Student: The target is a hemerythrin domain-containing protein.

Target sequence: MLNVTSLERQHHDIANIMEGIKDHLNKNVQIEDTFHIAMQINMLAGKLKIHLNTEDEHMYPLLLADGDKEIKEMAKLYMDEMGYINEEFAKYKNSFNTKSKIEKNVENFKAETKRIFEILENRVLKEETELYPAIKIKK

Starting minibinder: MSRLRRRLNRARRRRAFERLEEAQERRDERDDDDGDGMSAEEQEAFMDFMAAVASEEYDEEDQ

Structure prediction before any mutation:
């Protein structure tokens, strides 16, 4: 049975990693920091993959099969947006998944991190304030 | 004992990431600019890295 609390815990873990990366950006990126930052980006990618697989394999199929019309339409919109988010994050991860890639273009890394993290944070907020509560209330 | 365990966990995670980073760079050297698929070596190293991360998180929860 799908547990929304578990999905929210995954969001918390993801937010913690993102906050750690942002803290490094606020302290000026040094060469010694780029190894650690790259490691955190790979941790973030892994946590996101697990979270998105959980939603794709368990949550969305349930909503499309058993949800009312309003929930089904919301699920379809969220799944479409997820495709764009996945593409954008994959490009970001591949651009910055090693210390040498970050060092090569630090200013672009900072700009892309801010852009990508805003996208992810907005999606998490929408899920927690709109999608997940709708699931809890309708069940 | 928990101090030694945390140090060993961090070292294991660091070594796993070093292997993952090397695998990522080897794939990049093969001139694969599509880059959306992981090589078998990368996937193995990525899974090992994430296992080390999960093991460290589990040990911290037991505190």
């Amino acid at each position: 049975m799908l547990n929304v609390t578990s999905l929210e815990r995954q969001h918390h873990d993801i937010a913690n990693i993102m906050e750690g990366i942002k803290d490094h950006l606020n302290k000026n990126v040094q060469i010694e920091d780029t190894f650690h930052i790259a490691m955190q980006i790979n941790m973030l990618a892994g946590k996101l993959k697990i979270h998105l697989n959980t939603e794709d394999e368990h949550m969305y199929p349930l909503l499309l099969a058993d949800g009312d019309k309003e929930i089904k339409e919301m699920a379809k919109l969220y799944m479409d947006e997820m495709g764009y988010i996945n593409e954008e994050f994959a490009k970001y991860k591949n651009s910055f998944n090693t210390k040498s890639k970050i060092e090569k273009n630090v200013e672009n890394f900072k700009a892309e991190t801010k852009r990508i993290f805003e996208i992810l944070e907005n999606r998490v907020l929408k899920e927690e304030t709109e999608l997940y509560p709708a699931i809890k209330i309708k069940k | 004992m928990s101090r030694l365990r945390r140090r060993l966990n961090r070292a294991r995670r660091r070594r796993a990431f070093e292997r993952l980073e090397e695998a990522q760079e080897r794939r990049d050297e093969r001139d694969d600019d599509d880059g959306d698929g992981m090589s078998a070596e990368e996937q193995e190293a990525f899974m090992d890295f994430m296992a080390a991360v999960a093991s460290e998180e589990y040990d911290e929860e037991d505190q």

Tutor: All structures and binding effects here come from computation, not measurement.

Student: What does the binder mutation R14->E do in the first trial?

Tutor: It scores above the start and becomes the working design. On the binder's first helix, R14 packs against target F35; glutamate keeps that contact and also reaches target M39, which may explain the gain.

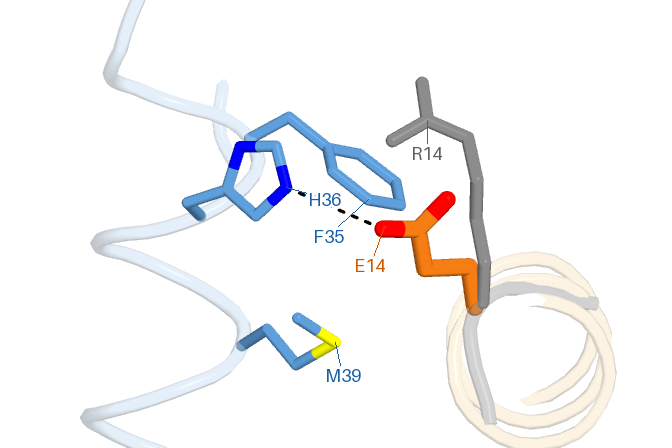
R14->E near target F35, H36 and M39, with the old side chain gray, the new one orange and target residues blue. Here and below, any dashes link polar atoms that lie close in one sampled model; the text counts only contacts that most of the models share.

Student: How about G35->P in the binder's loop?

Tutor: It is predicted to be neutral and is not kept. Glycine and the more rigid proline both just graze target N94.

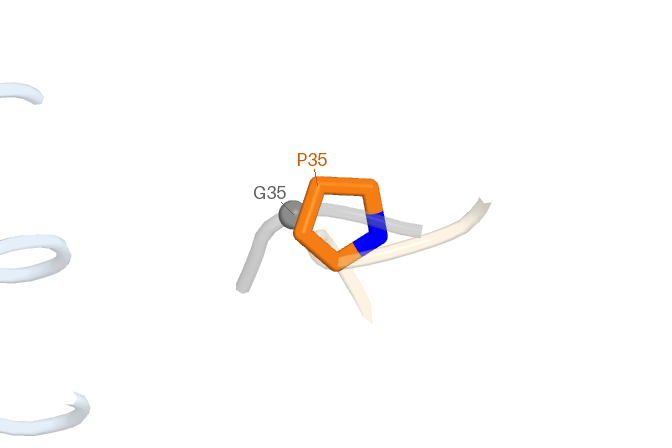
G35->P, with no target residue close enough to draw.

Student: And Q24->N + F46->H + V53->L?

Tutor: That scores far below the working design, with no reliable binding pose. Beforehand, Q24 hydrogen-bonds to target N42 and packs against N97 and T98, while on the second helix F46 meets target G46 and V53 meets target M43. Any of the three mutations could be responsible.

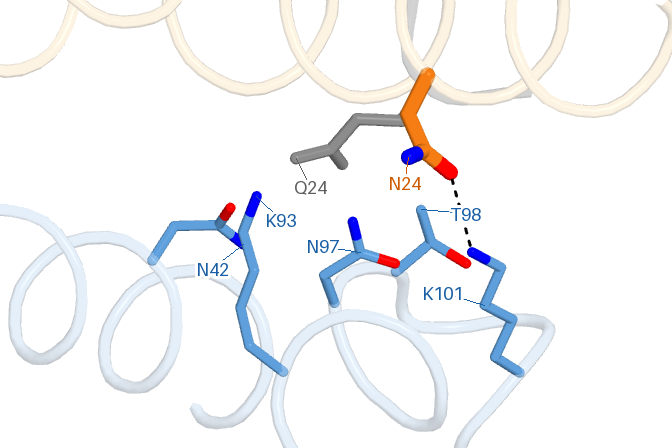
Q24->N beside target N42, N97 and T98.

Student: What about Q24->R + Q43->R + E61->A?

Tutor: The combination is predicted to be deleterious. R24 retains glutamine's contacts and adds a hydrogen bond to the target's N97 backbone, but binder L20 loses its packing on target N42. Binder positions 43 and 61 make no lasting contact either way. Arginine may disturb its neighbor, though no mutation is isolated.

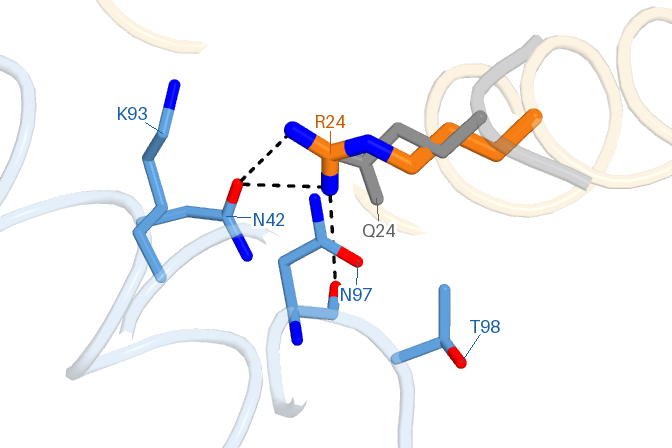
Q24->R beside target N42, N97 and T98.

Student: Does E18->A matter?

Tutor: It scores about level, so E18 stays. Alanine packs against target F35 just as glutamate does, suggesting that the acidic group adds little.

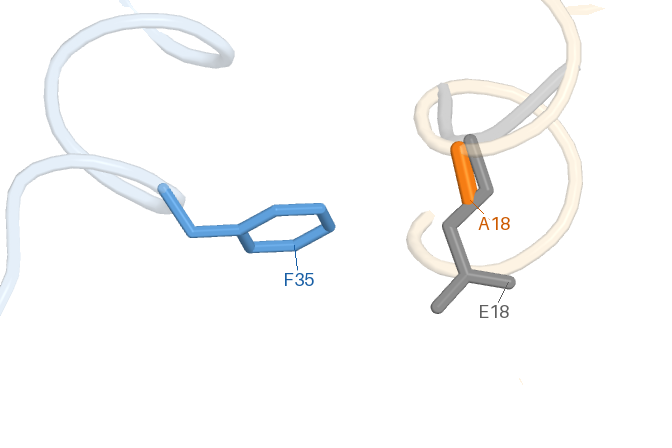
E18->A next to target F35.

Student: What happens with F17->H + D31->G?

Tutor: The pair is predicted to be strongly deleterious, and the pose becomes uncertain. F17 lies against target F35, A38, M39 and N42, whereas loop residue D31 has no steady partner. A smaller, more polar ring probably suits that largely hydrophobic patch poorly, although glycine could also loosen the loop.

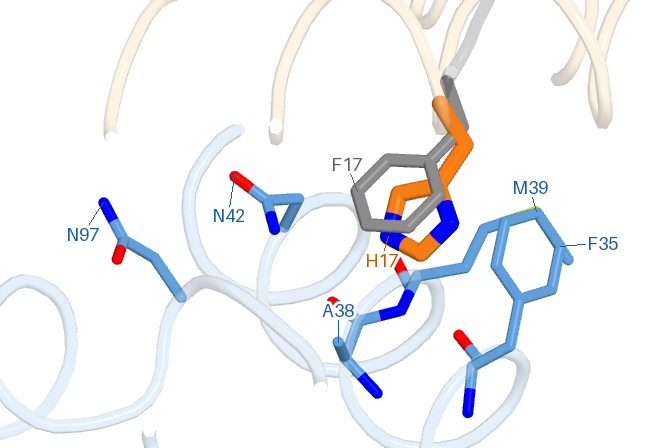
F17->H overlaid on the earlier pose, near target F35, A38, M39 and N42.

Student: And E21->V by itself?

Tutor: It scores far below the working design. Valine still packs on target T98 but cannot make glutamate's hydrogen bond to the K99 backbone, and binder Q24 loses contact with T98. That bond likely anchors the first helix.

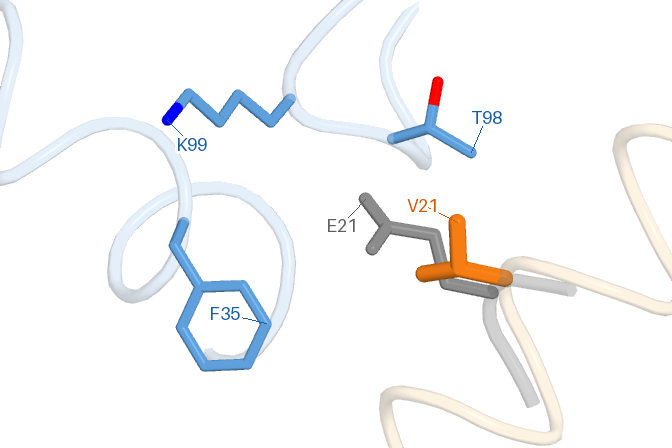
E21->V near target T98 and K99.

Student: How does E14->Y + E21->R + D36->E fare?

Tutor: It also scores far below, without a dependable pose. The mutations alter E14's packing on target F35 and M39, E21's bond to K99, and a loop residue that brushes N94. Reversing the charge at 21 is a plausible cause, since arginine's side chain cannot accept a backbone hydrogen bond, but it is not tested alone.

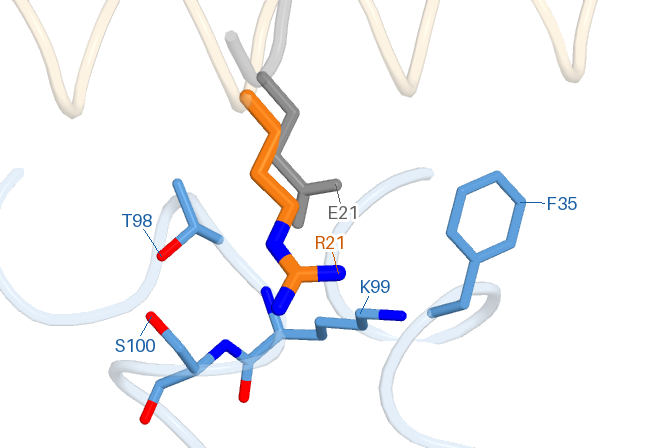
E21->R overlaid on the earlier pose, near target T98, K99 and S100.

Student: What does Q24->D + F46->H give?

Tutor: A result below the working design. D24 gives up the hydrogen bond to target N42, forms one to N97 and gains a salt bridge with K101, though binder R27 now sits near that same positive charge. H46 leaves target G46 to pack on N42 and bond to its backbone. The new polar contacts apparently fail to offset the costs.

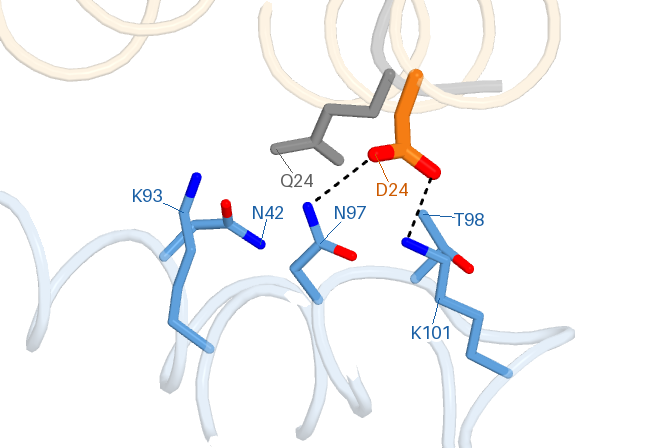
Q24->D among target N42, N97, T98 and K101.

Student: And E18->R + Q24->I?

Tutor: This is predicted to be beneficial and becomes the working design. R18 packs on target F35 as glutamate does. I24 loses the hydrogen bond to target N42 yet still packs against N97 and T98, so a nonpolar side chain may suit this spot.

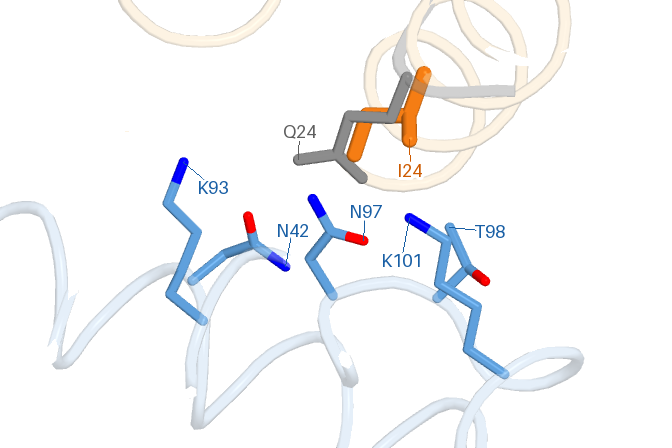
Q24->I beside target N42, N97 and T98.

Student: What comes of F17->Y + F49->L + E57->R?

Tutor: It scores below the working design. Y17 keeps the ring's contacts and adds a hydrogen bond to the target's N97 backbone. L49 holds on to target N42 and M43 but loses M39. Position 57 trades a salt bridge with target K47 for one with target D13, whose charge is unfavorable for glutamate. Lost packing or the lost K47 pairing could be the cost.

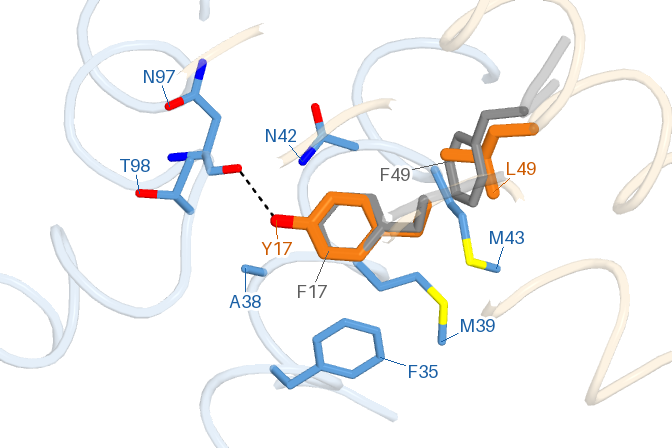
F17->Y + F49->L against target F35, M39, N42, M43 and N97.

Student: What about going back with R18->E?

Tutor: The reversal is predicted to be neutral, and R18 stays. Either residue packs on target F35. This points to Q24->I as the source of that pair's gain.

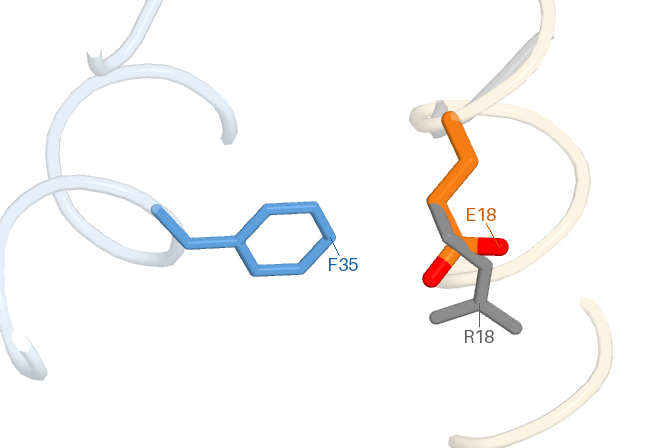
R18->E next to target F35.

Student: How about G35->P + S55->R + E61->A?

Tutor: Together they score above the working design and are all carried forward. P35 only skims target N94, and positions 55 and 61 have no steady target contact before or after. The contacts do not explain the gain, and proline alone is neutral in the earlier trial.

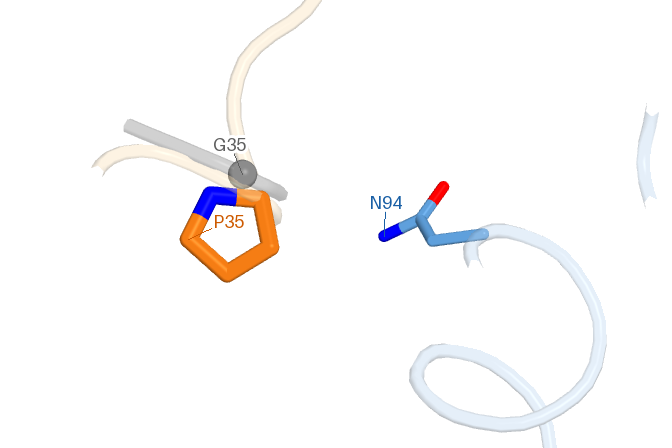
G35->P near target N94.

Student: Does A11->R change anything?

Tutor: It scores about the same and is left out. Neither residue steadily touches the target, although binder E14 picks up a hydrogen bond to target H36.

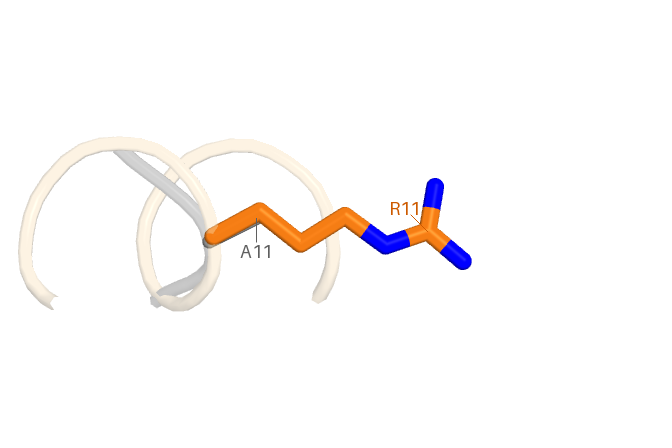
A11->R, with no target residue near enough to show.

Student: And R13->E + D36->M?

Tutor: That is predicted to be highly deleterious, leaving no trustworthy pose. Binder R13 packs on target M39, while D36 hardly reaches N94. The shorter, oppositely charged residue at 13 is the likelier cause, since it replaces a firmer contact.

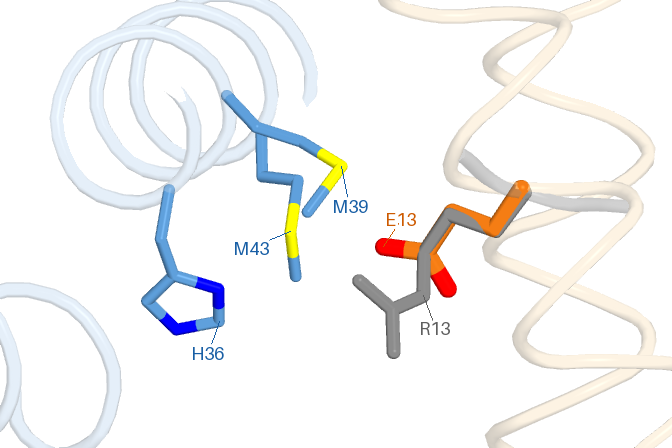
R13->E overlaid on the earlier pose, near target H36, M39 and M43.

Student: What about S2->T + D36->M + Q43->A?

Tutor: The set is predicted to be neutral and is not adopted. M36 grazes target N94 as aspartate does, and binder positions 2 and 43 still lack steady partners. Methionine is tolerated here, which strengthens the case against R13->E.

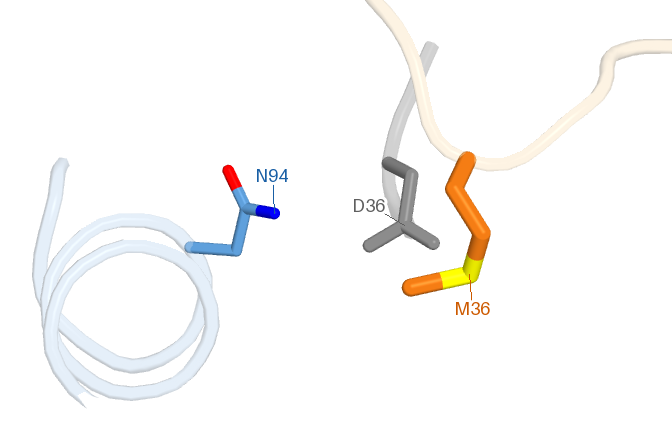
D36->M near target N94.

Student: And D32->V + D36->M?

Tutor: It scores level with the working design, which stays unchanged. Loop position 32 has no steady contact either way. M36 now packs on target A90 and K91, with no evident benefit.

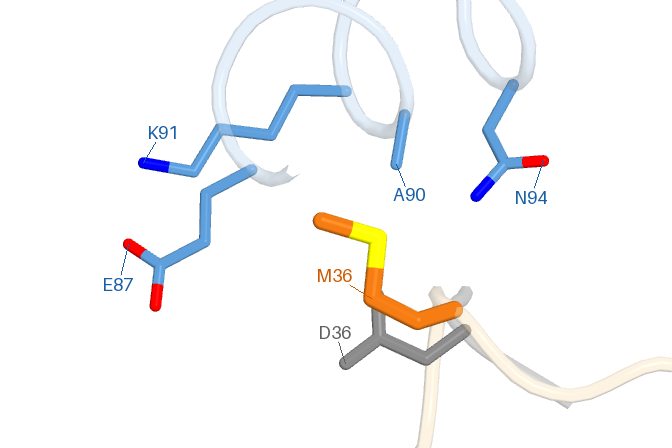
D36->M near target A90, K91 and N94.

Student: What does F17->I + E21->D do?

Tutor: It scores far below the working design, and no pose is convincing. Isoleucine removes the ring covering target F35, A38, M39 and N42, and aspartate may be too short to reach the K99 backbone. Either could account for the drop.

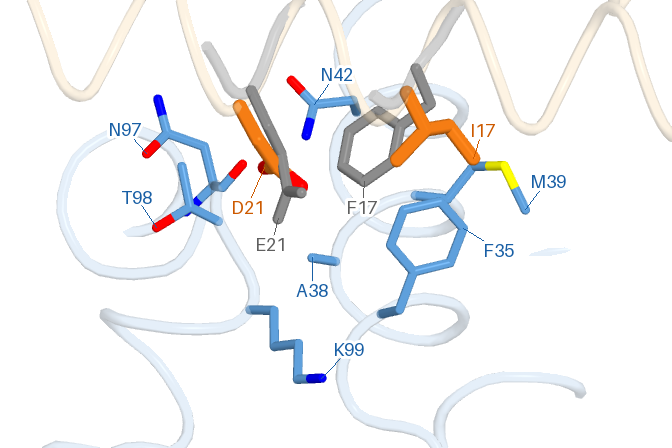
F17->I + E21->D overlaid on the earlier pose, near target F35, M39, N42 and K99.

Student: Which design is best overall?

Tutor: The one carrying R14->E + E18->R + Q24->I + G35->P + S55->R + E61->A. It scores far above the start, with a confidently predicted interface.

Final sequence: MSRLRRRLNRARRERAFRRLEEAIERRDERDDDDPDGMSAEEQEAFMDFMAAVAREEYDEADQ

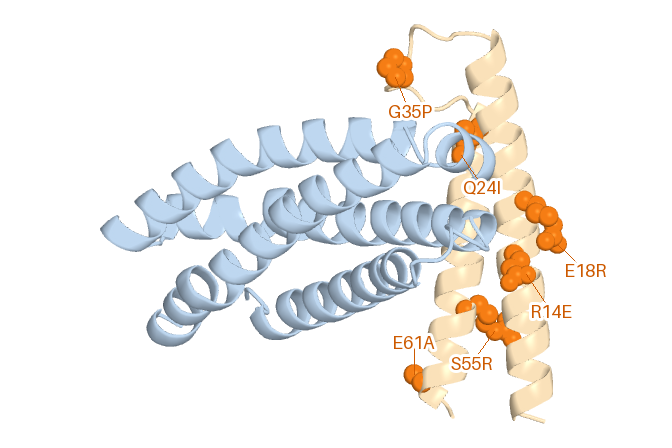
The final complex, target pale blue and binder pale orange, with side chains that differ from the start as orange spheres.

Student: So what does this target want from a binder?

Tutor: The predictions favor hydrophobic cover for the target helix running from F35 to G46. Binder F17 and F49 supply much of it, supported by L20, F46, M50 and V53. At the edge, arginine suits position 13 against target M39, and glutamate suits 14 against F35 and M39.

Near the target's N97 to K99 stretch, they favor glutamate at binder position 21, bonded to the K99 backbone, and nonpolar isoleucine at 24. Salt bridges from binder D28 to target K101 and binder E57 to target K47 complete the interface, though neither is tested alone. Binder position 18 and the loop around 35 and 36 look permissive.

The clearest thing to avoid is losing E21's hydrogen bond. Reversing R13's charge, replacing the interface phenylalanines, and putting asparagine, aspartate or arginine at 24 also look unfavorable, but only on the evidence of combined mutations. Extra hydrogen bonds alone do not guarantee better predicted binding.